Student: The target is a bacterial DUF5615 domain-containing protein: MFNHKIPALYLNENIPIRLVHILSLDGIEAVHTVEAGNRGVTDQFQLEYAVDRGCILVTHNRRDFRQLHAEWMQEGRSHYGILVMSHDEPENLAERIRRFFKDIYPTLTPPFCESPPA

The starting antibody Fv is: VH: QVQLVQSGAEVKETGESLNISCKVSGNNATGSIISWVRQMPGNGLEWMGRIFISILDTNYRPSFQGHVTISADKSTSTAYLQWRSLKASDTAMYYCARGGFDPNFYALSPSDLDIWGQGTMVTVSS VL: EIVMTQSPLTLPVTPGAPASISCRSSQSRLDEDDSPDPDWYLQKPGQSPQLLIYLTKFRDSGVPDRFSGSGSGTDFTLKISRVEAEDVGVYYCMQDHEYYDFGQGTRLEIK

In silico complex, binder last:
Amino acid sequence: MFNHKIPALYLNENIPIRLVHILSLDGIEAVHTVEAGNRGVTDQFQLEYAVDRGCILVTHNRRDFRQLHAEWMQEGRSHYGILVMSHDEPENLAERIRRFFKDIYPTLTPPFCESPPA
Amino acid sequence: QVQLVQSGAEVKETGESLNISCKVSGNNATGSIISWVRQMPGNGLEWMGRIFISILDTNYRPSFQGHVTISADKSTSTAYLQWRSLKASDTAMYYCARGGFDPNFYALSPSDLDIWGQGTMVTVSS
Amino acid sequence: EIVMTQSPLTLPVTPGAPASISCRSSQSRLDEDDSPDPDWYLQKPGQSPQLLIYLTKFRDSGVPDRFSGSGSGTDFTLKISRVEAEDVGVYYCMQDHEYYDFGQGTRLEIK
């Protein structure tokens, strides 16, 4: 359980779909690319989809999404965040996400980390 | 905005201990990942290791592990590089650099080194 | 650990002439989802290093457009379209993965 509101996650298609269920046990809302019907679309579309839903995008693909992020910043575009993780078992991914929201996310800039909506 | 200010030059003798510092100031200072980079006289850059200040998580290049200690003080957003017993071969310029923090891109591994400290010259005589 | 090999190690250039620096990675894949995509840094005489190019081709804020980066696979290049006096210094490529691995550096000199 977290002492502050946390955003929902949008899990890219290379993330294990079972992670959605595991995260729900921790009170973390997540939607997977497959569940959203977005299998096989471009990385650009995936990030736009996450923005439309107010979600942090979660992926294993550091190179492609770092490049996409850099392109958006040069174009003056914004998003709610991209969380890059190494491959692992879904249970370990969930533990790292819990630690991210417990230990790292609260230290970020005010729009992301200070308090839940009233 | 973000600045990295290092402690001053040091002149030491072999066998002495040393602690040099790198203070991070500016927005999101506590979210910084700070790397230490060594440059021996007349040589190139060598990454030694890093620390994620907010969670005190460290990572070392294996050749430096056990030879130096990287630490931080979260309350002052200051990273440290420490030796228990200096050797003459520790004579070098030491830089701190901020790695990979972007408020909208949350990597659990660091990336480019976009802000650098001014350097701390350490001279160790035998 | 990744070996980044730069060439040339010393590059004398006439002012206004183009310059090209090569960087080669010892590996074409870093893991199953990652491949080389290096940064470029400049250390001017007596100064700290500064980031010029990241992710092979993106210029850091304030870097002049005469600097450009390119490459793929194991081979990467930094180009300066017209060298100016303030471009003198040592250029490093760097690949990050488990560690940060710098090339040995290329000293750009005005002749």

Where do they meet?

Tutor: VH CDR-H3 lies along the target strand from Ile82 to Met85, between the helix bearing Arg66 and His69 and a hydrophobic patch around Phe100. VL faces Arg62, Arg63 and the rest of that helix. Numbering is sequential along each chain, and residues without a VH or VL label belong to the target. All structures and effects here come from comparing computed models, not from measurements.

Student: What does VL S35D do?

Tutor: Affinity is expected to stay about the same. In CDR-L1, VL Ser35 hydrogen-bonds to Arg63, whereas aspartate only rests against it, forming no salt bridge despite the opposite charges. The starting design remains the parent sequence.

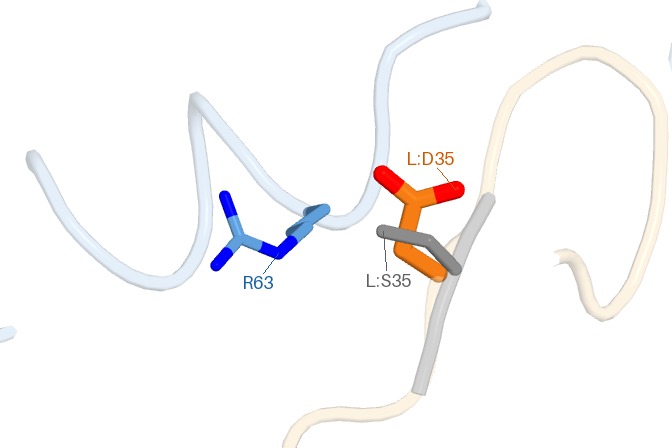
VL S35D beside Arg63, with the old side chain gray, the new one orange and target residues blue. Only one of the repeated predictions is pictured each time, with dashes for its possible hydrogen bonds; the discussion ignores those that don't recur across predictions.

Student: And VL D33R, in the same loop?

Tutor: That is expected to reduce affinity. VL Asp33 packs against His87 and hydrogen-bonds to it. The variant cannot be placed reliably, so its contacts are unknown, though a positive charge may be unwelcome near the target's arginines.

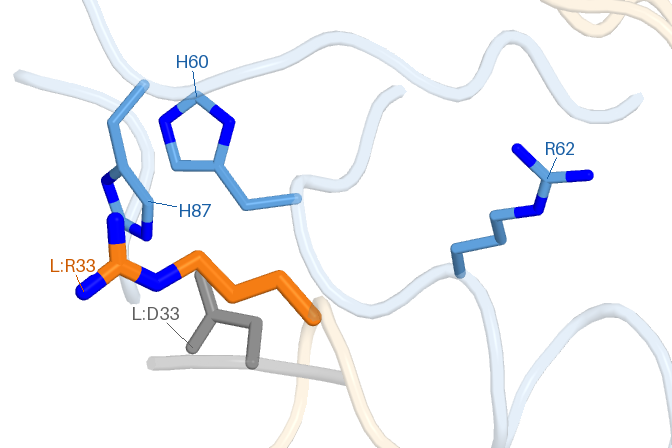
VL D33R with His60, Arg62 and His87.

Student: What about VH A107M, in CDR-H3?

Tutor: This replacement is expected to enhance affinity. VH Ala107 only grazes Val84, while methionine reaches Phe100 and Phe112. Its long, flexible side chain probably buries more nonpolar surface, although VH Asp102 stops packing against His69. This variant becomes the parent sequence.

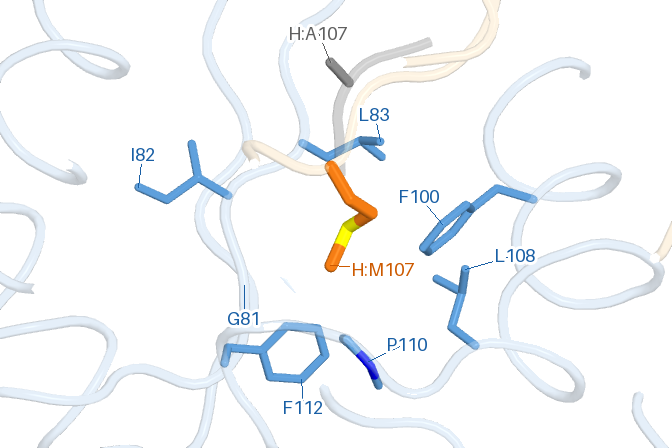
VH A107M with target residues including Phe100 and Phe112.

Student: How does VL L55E fare?

Tutor: A large reduction in affinity is expected. VL Leu55, in CDR-L2, lies against Arg66. Glutamate might seem a natural partner for arginine, but no dependable pose emerges. Perhaps the position needs nonpolar contact with the arginine's carbon chain.

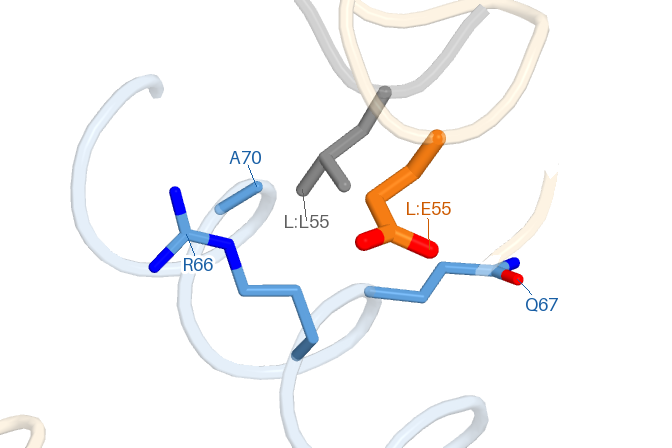
VL L55E with Arg66, Gln67 and Ala70.

Student: What happens with VH F52E?

Tutor: It is expected to reduce affinity sharply. VH Phe52, in CDR-H2, packs against Ile104, and glutamate finds no consistent contact with the target. A charged group is presumably a poor substitute for a ring on this hydrophobic surface.

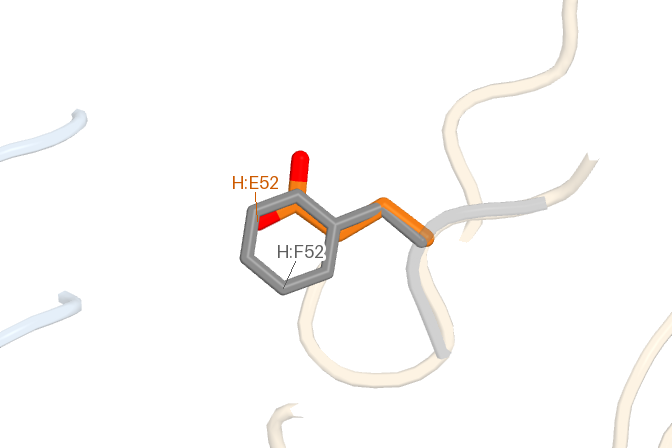
VH F52E, with the old binder laid onto the new pose and no target residue close enough to draw.

Student: And VH L108E?

Tutor: Here the replacement is expected to enhance affinity. In the parent sequence, VH Leu108 sits among Phe65, Arg66, His69, Ile82 and Val84, and bonds to Ile82 backbone to backbone. With glutamate the pose shifts: it packs against Met85, hydrogen-bonds to the Ser86 backbone and forms a salt bridge with Arg96.

VH Phe105 now fills the site the leucine held, and VH Met107 lies by Arg62, Arg66 and Val84. The gain may reflect both the charge pairing and the reseated loop. The new parent sequence carries VH A107M/L108E.

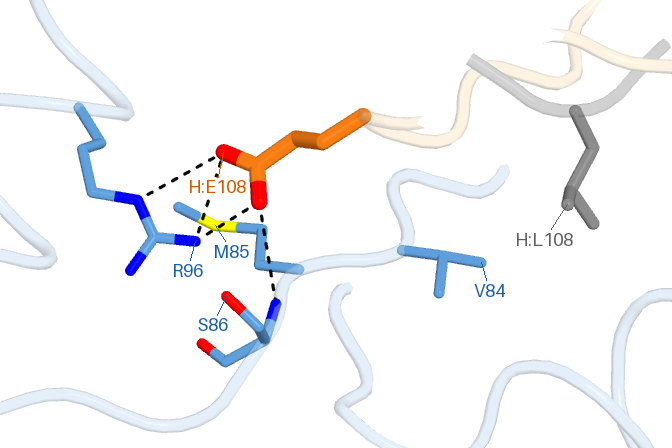
VH L108E with Val84, Met85, Ser86 and Arg96, the old binder laid onto the new pose.

Student: What does VH Y106I do?

Tutor: Reduced affinity is expected. VH Tyr106 pairs its backbone with Ile82 and Val84, and spreads its ring across Leu83, Phe100, Ile104, Leu108 and Phe112. Isoleucine keeps the backbone bonds but packs only against Phe100 and Leu108, so it probably underfills the patch.

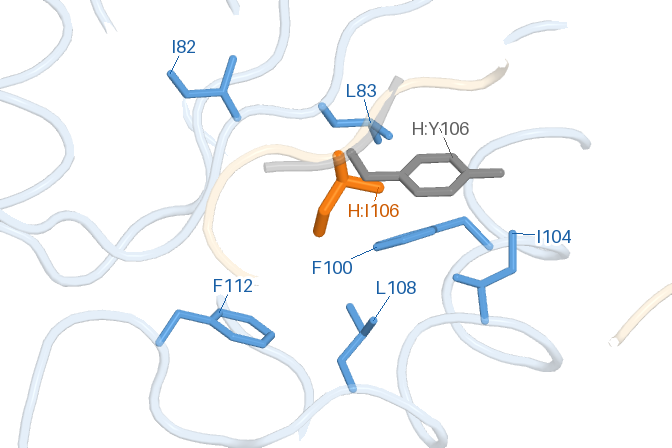
VH Y106I with Ile82, Leu83, Phe100, Ile104, Leu108 and Phe112.

Student: And its neighbor, VH F105L?

Tutor: This too is expected to reduce affinity. Leucine retains His69 and Ile82 but loses the ring's contacts with Phe65, Arg66 and Val84. New hydrogen bonds elsewhere apparently cannot make up for the poorer fit between helix and strand.

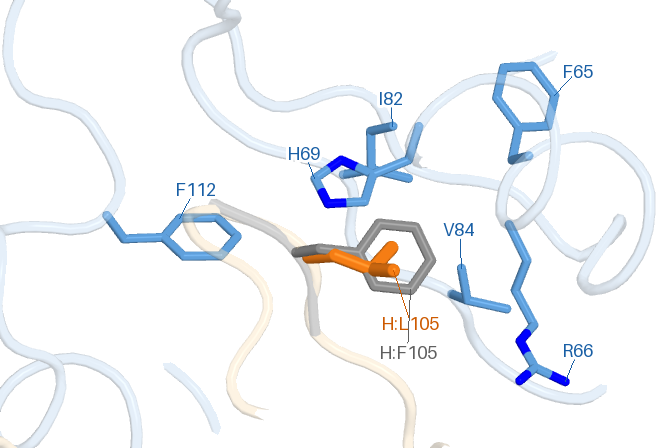
VH F105L with Phe65, Arg66, His69, Ile82, Val84 and Phe112.

Student: How about VH N104F?

Tutor: Affinity is expected to fall. VH Asn104 hydrogen-bonds to the backbones of His79 and Cys113 while packing against Tyr80, Phe112 and Cys113. Phenylalanine keeps just the Phe112 contact and the main-chain bond to Ile82. The missing amide is a likely cause, since the ring cannot replace its hydrogen bonds.

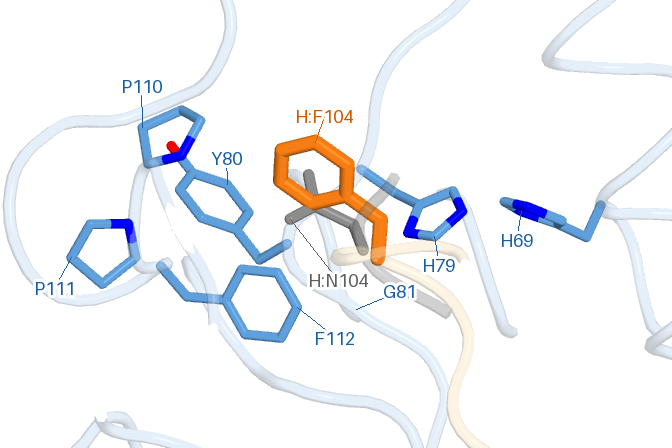
VH N104F with target residues including His79, Tyr80 and Phe112.

Student: What comes of VH G31L, in CDR-H1?

Tutor: The variant is expected to have reduced affinity. VH Gly31 hardly reaches Thr107, whereas leucine packs against both Thr107 and Leu108. However, VH Ser54 loses Thr107, VH Pro103 loses Pro110 and VH Asn104 loses Tyr80. The added bulk may unsettle the neighboring loops.

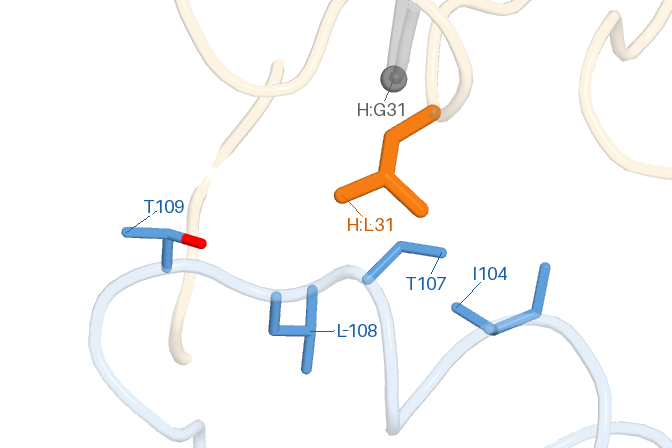
VH G31L with Ile104, Thr107, Leu108 and Thr109.

Student: And VH N104L?

Tutor: Leucine is expected to reduce affinity. It keeps the main-chain bond to Ile82 and packs against Met73, Pro111 and Phe112, but gives up the hydrogen bonds to His79 and Cys113. Since leucine is close to asparagine in size, this and the phenylalanine result suggest that polarity matters here.

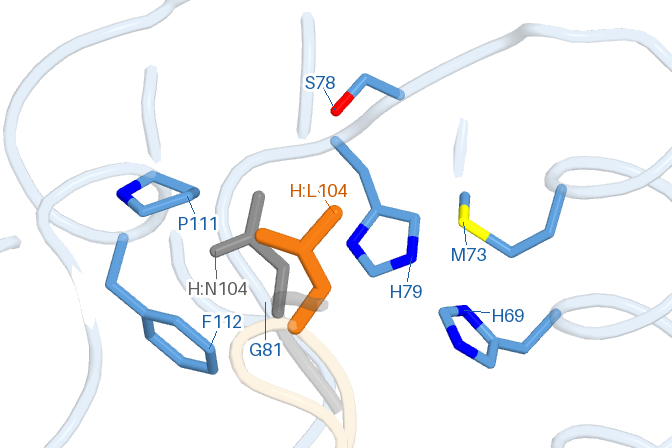
VH N104L with target residues including Met73, His79, Pro111 and Phe112.

Student: What about VH F101L?

Tutor: Essentially no change in affinity is expected. VH Phe101, in CDR-H3, touches Leu108, while leucine makes no lasting target contact. That contact seems to contribute little, and the parent sequence stays as it is.

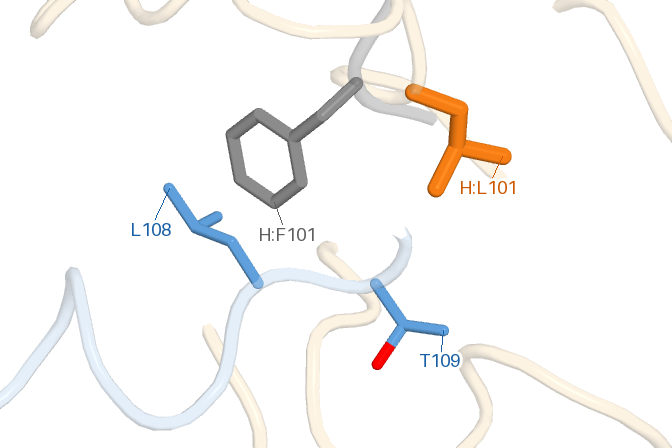
VH F101L with Leu108 and Thr109.

Student: How does VH M107F compare?

Tutor: It is expected to reduce affinity. VH Met107 lies against Arg62, Arg66 and Val84, but phenylalanine keeps only Val84, and contacts with Thr107, Thr109 and Pro110 disappear elsewhere. A flexible chain may fit beside the arginines better than a rigid ring.

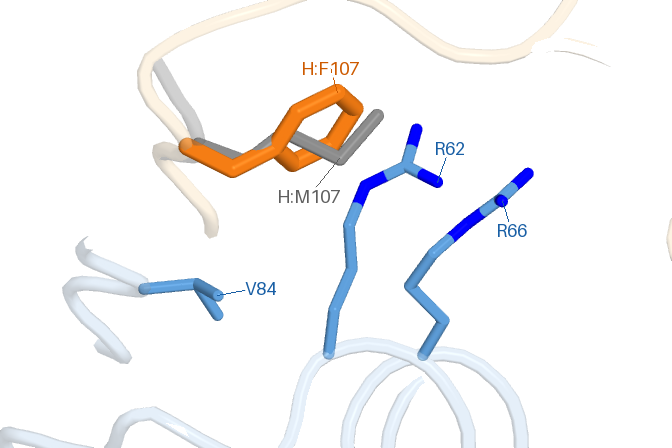
VH M107F with Arg62, Arg66 and Val84.

Student: And VH Y106V?

Tutor: A reduction in affinity is expected. Valine touches only Leu108, losing the rest of the tyrosine's packing and its backbone bonds to Ile82 and Val84. As with isoleucine, a smaller, branched side chain seems unable to span the patch.

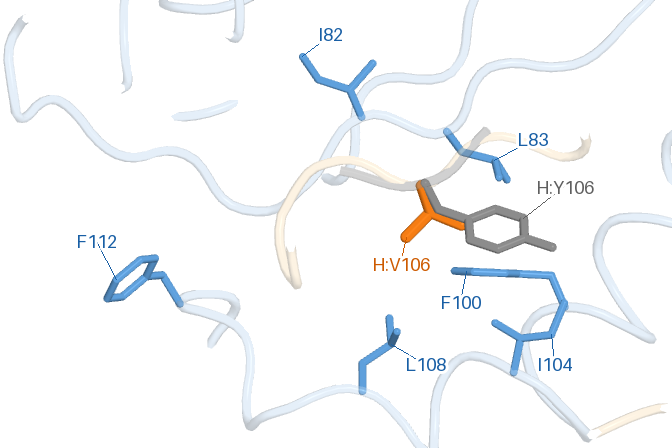
VH Y106V with Ile82, Leu83, Phe100, Ile104, Leu108 and Phe112.

Student: What does VL L55V do?

Tutor: Valine is expected to reduce affinity. It still touches Arg66 and adds Gln67, while VL Asp37 loses its hydrogen bond to Gln67. These contacts do not clearly explain the drop. Taken with the glutamate variant, it suggests that leucine's shape matters as well as its nonpolar character.

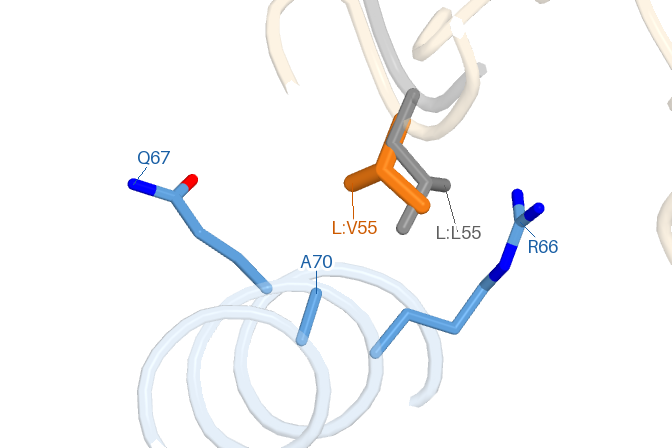
VL L55V with Arg66, Gln67 and Ala70.

Student: And VH F105Y?

Tutor: Adding that hydroxyl is expected to reduce affinity. The pose shifts, and tyrosine lies against His69, Met73, His79 and Phe112, with a backbone bond to Ile82. Like leucine, it loses Phe65, Arg66 and Val84, so the pocket appears to suit phenylalanine's size and lack of polarity.

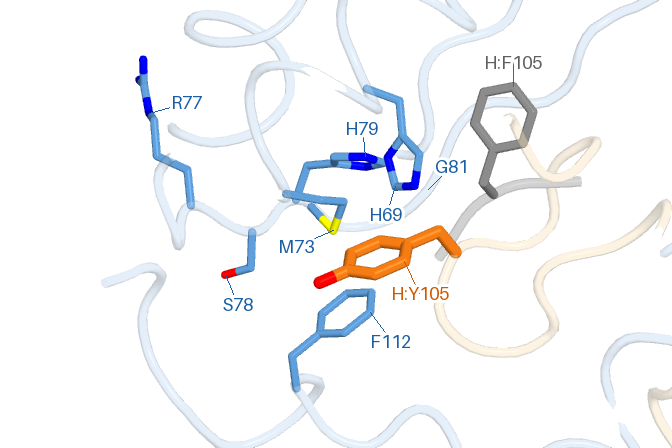
VH F105Y with target residues including His69, Met73, His79 and Phe112.

Student: Which design comes out best overall?

Tutor: The one carrying VH A107M/L108E. It is expected to enhance affinity greatly over the start, though confidence in its modelled interface is only moderate.

Its sequence is: VH: QVQLVQSGAEVKETGESLNISCKVSGNNATGSIISWVRQMPGNGLEWMGRIFISILDTNYRPSFQGHVTISADKSTSTAYLQWRSLKASDTAMYYCARGGFDPNFYMESPSDLDIWGQGTMVTVSS VL: EIVMTQSPLTLPVTPGAPASISCRSSQSRLDEDDSPDPDWYLQKPGQSPQLLIYLTKFRDSGVPDRFSGSGSGTDFTLKISRVEAEDVGVYYCMQDHEYYDFGQGTRLEIK

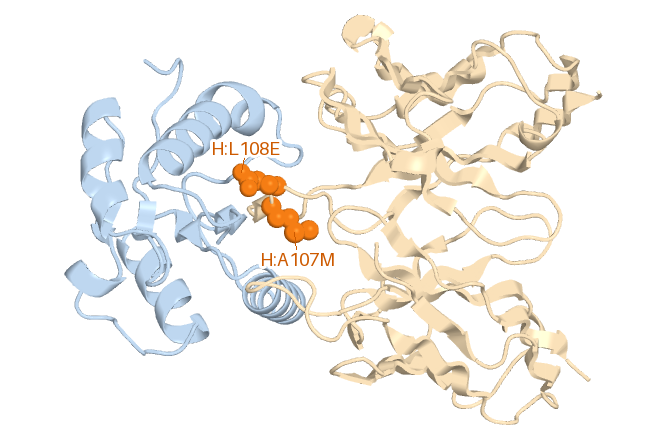
The whole final complex, with the target pale blue, the binder pale orange and side chains that differ from the start as orange spheres.

Student: So what does this target want from a binder?

Tutor: The predictions favor a CDR-H3 that pairs its backbone with the strand at Ile82 and Val84 and matches each side chain to its surroundings. That means an amide at VH 104 for the target's backbone, phenylalanine at VH 105 between helix and strand, and a large aromatic at VH 106 over the Phe100 patch. Flexible methionine suits VH 107, and glutamate at VH 108 reaches Arg96.

Around that core, they favor VH Phe52 against Ile104, VL Leu55 against Arg66 and VL Asp33 by His87, with other VL aspartates pairing with the target's arginines. VL 35 and VH 101 tolerate the replacements tried.

The predictions argue against charge at VH 52 or VL 55, arginine at VL 33, bulk at VH 31, nonpolar residues at VH 104 and a ring at VH 107. Even conservative replacements at VH 105 and VL 55 are disfavored, as are smaller side chains at VH 106.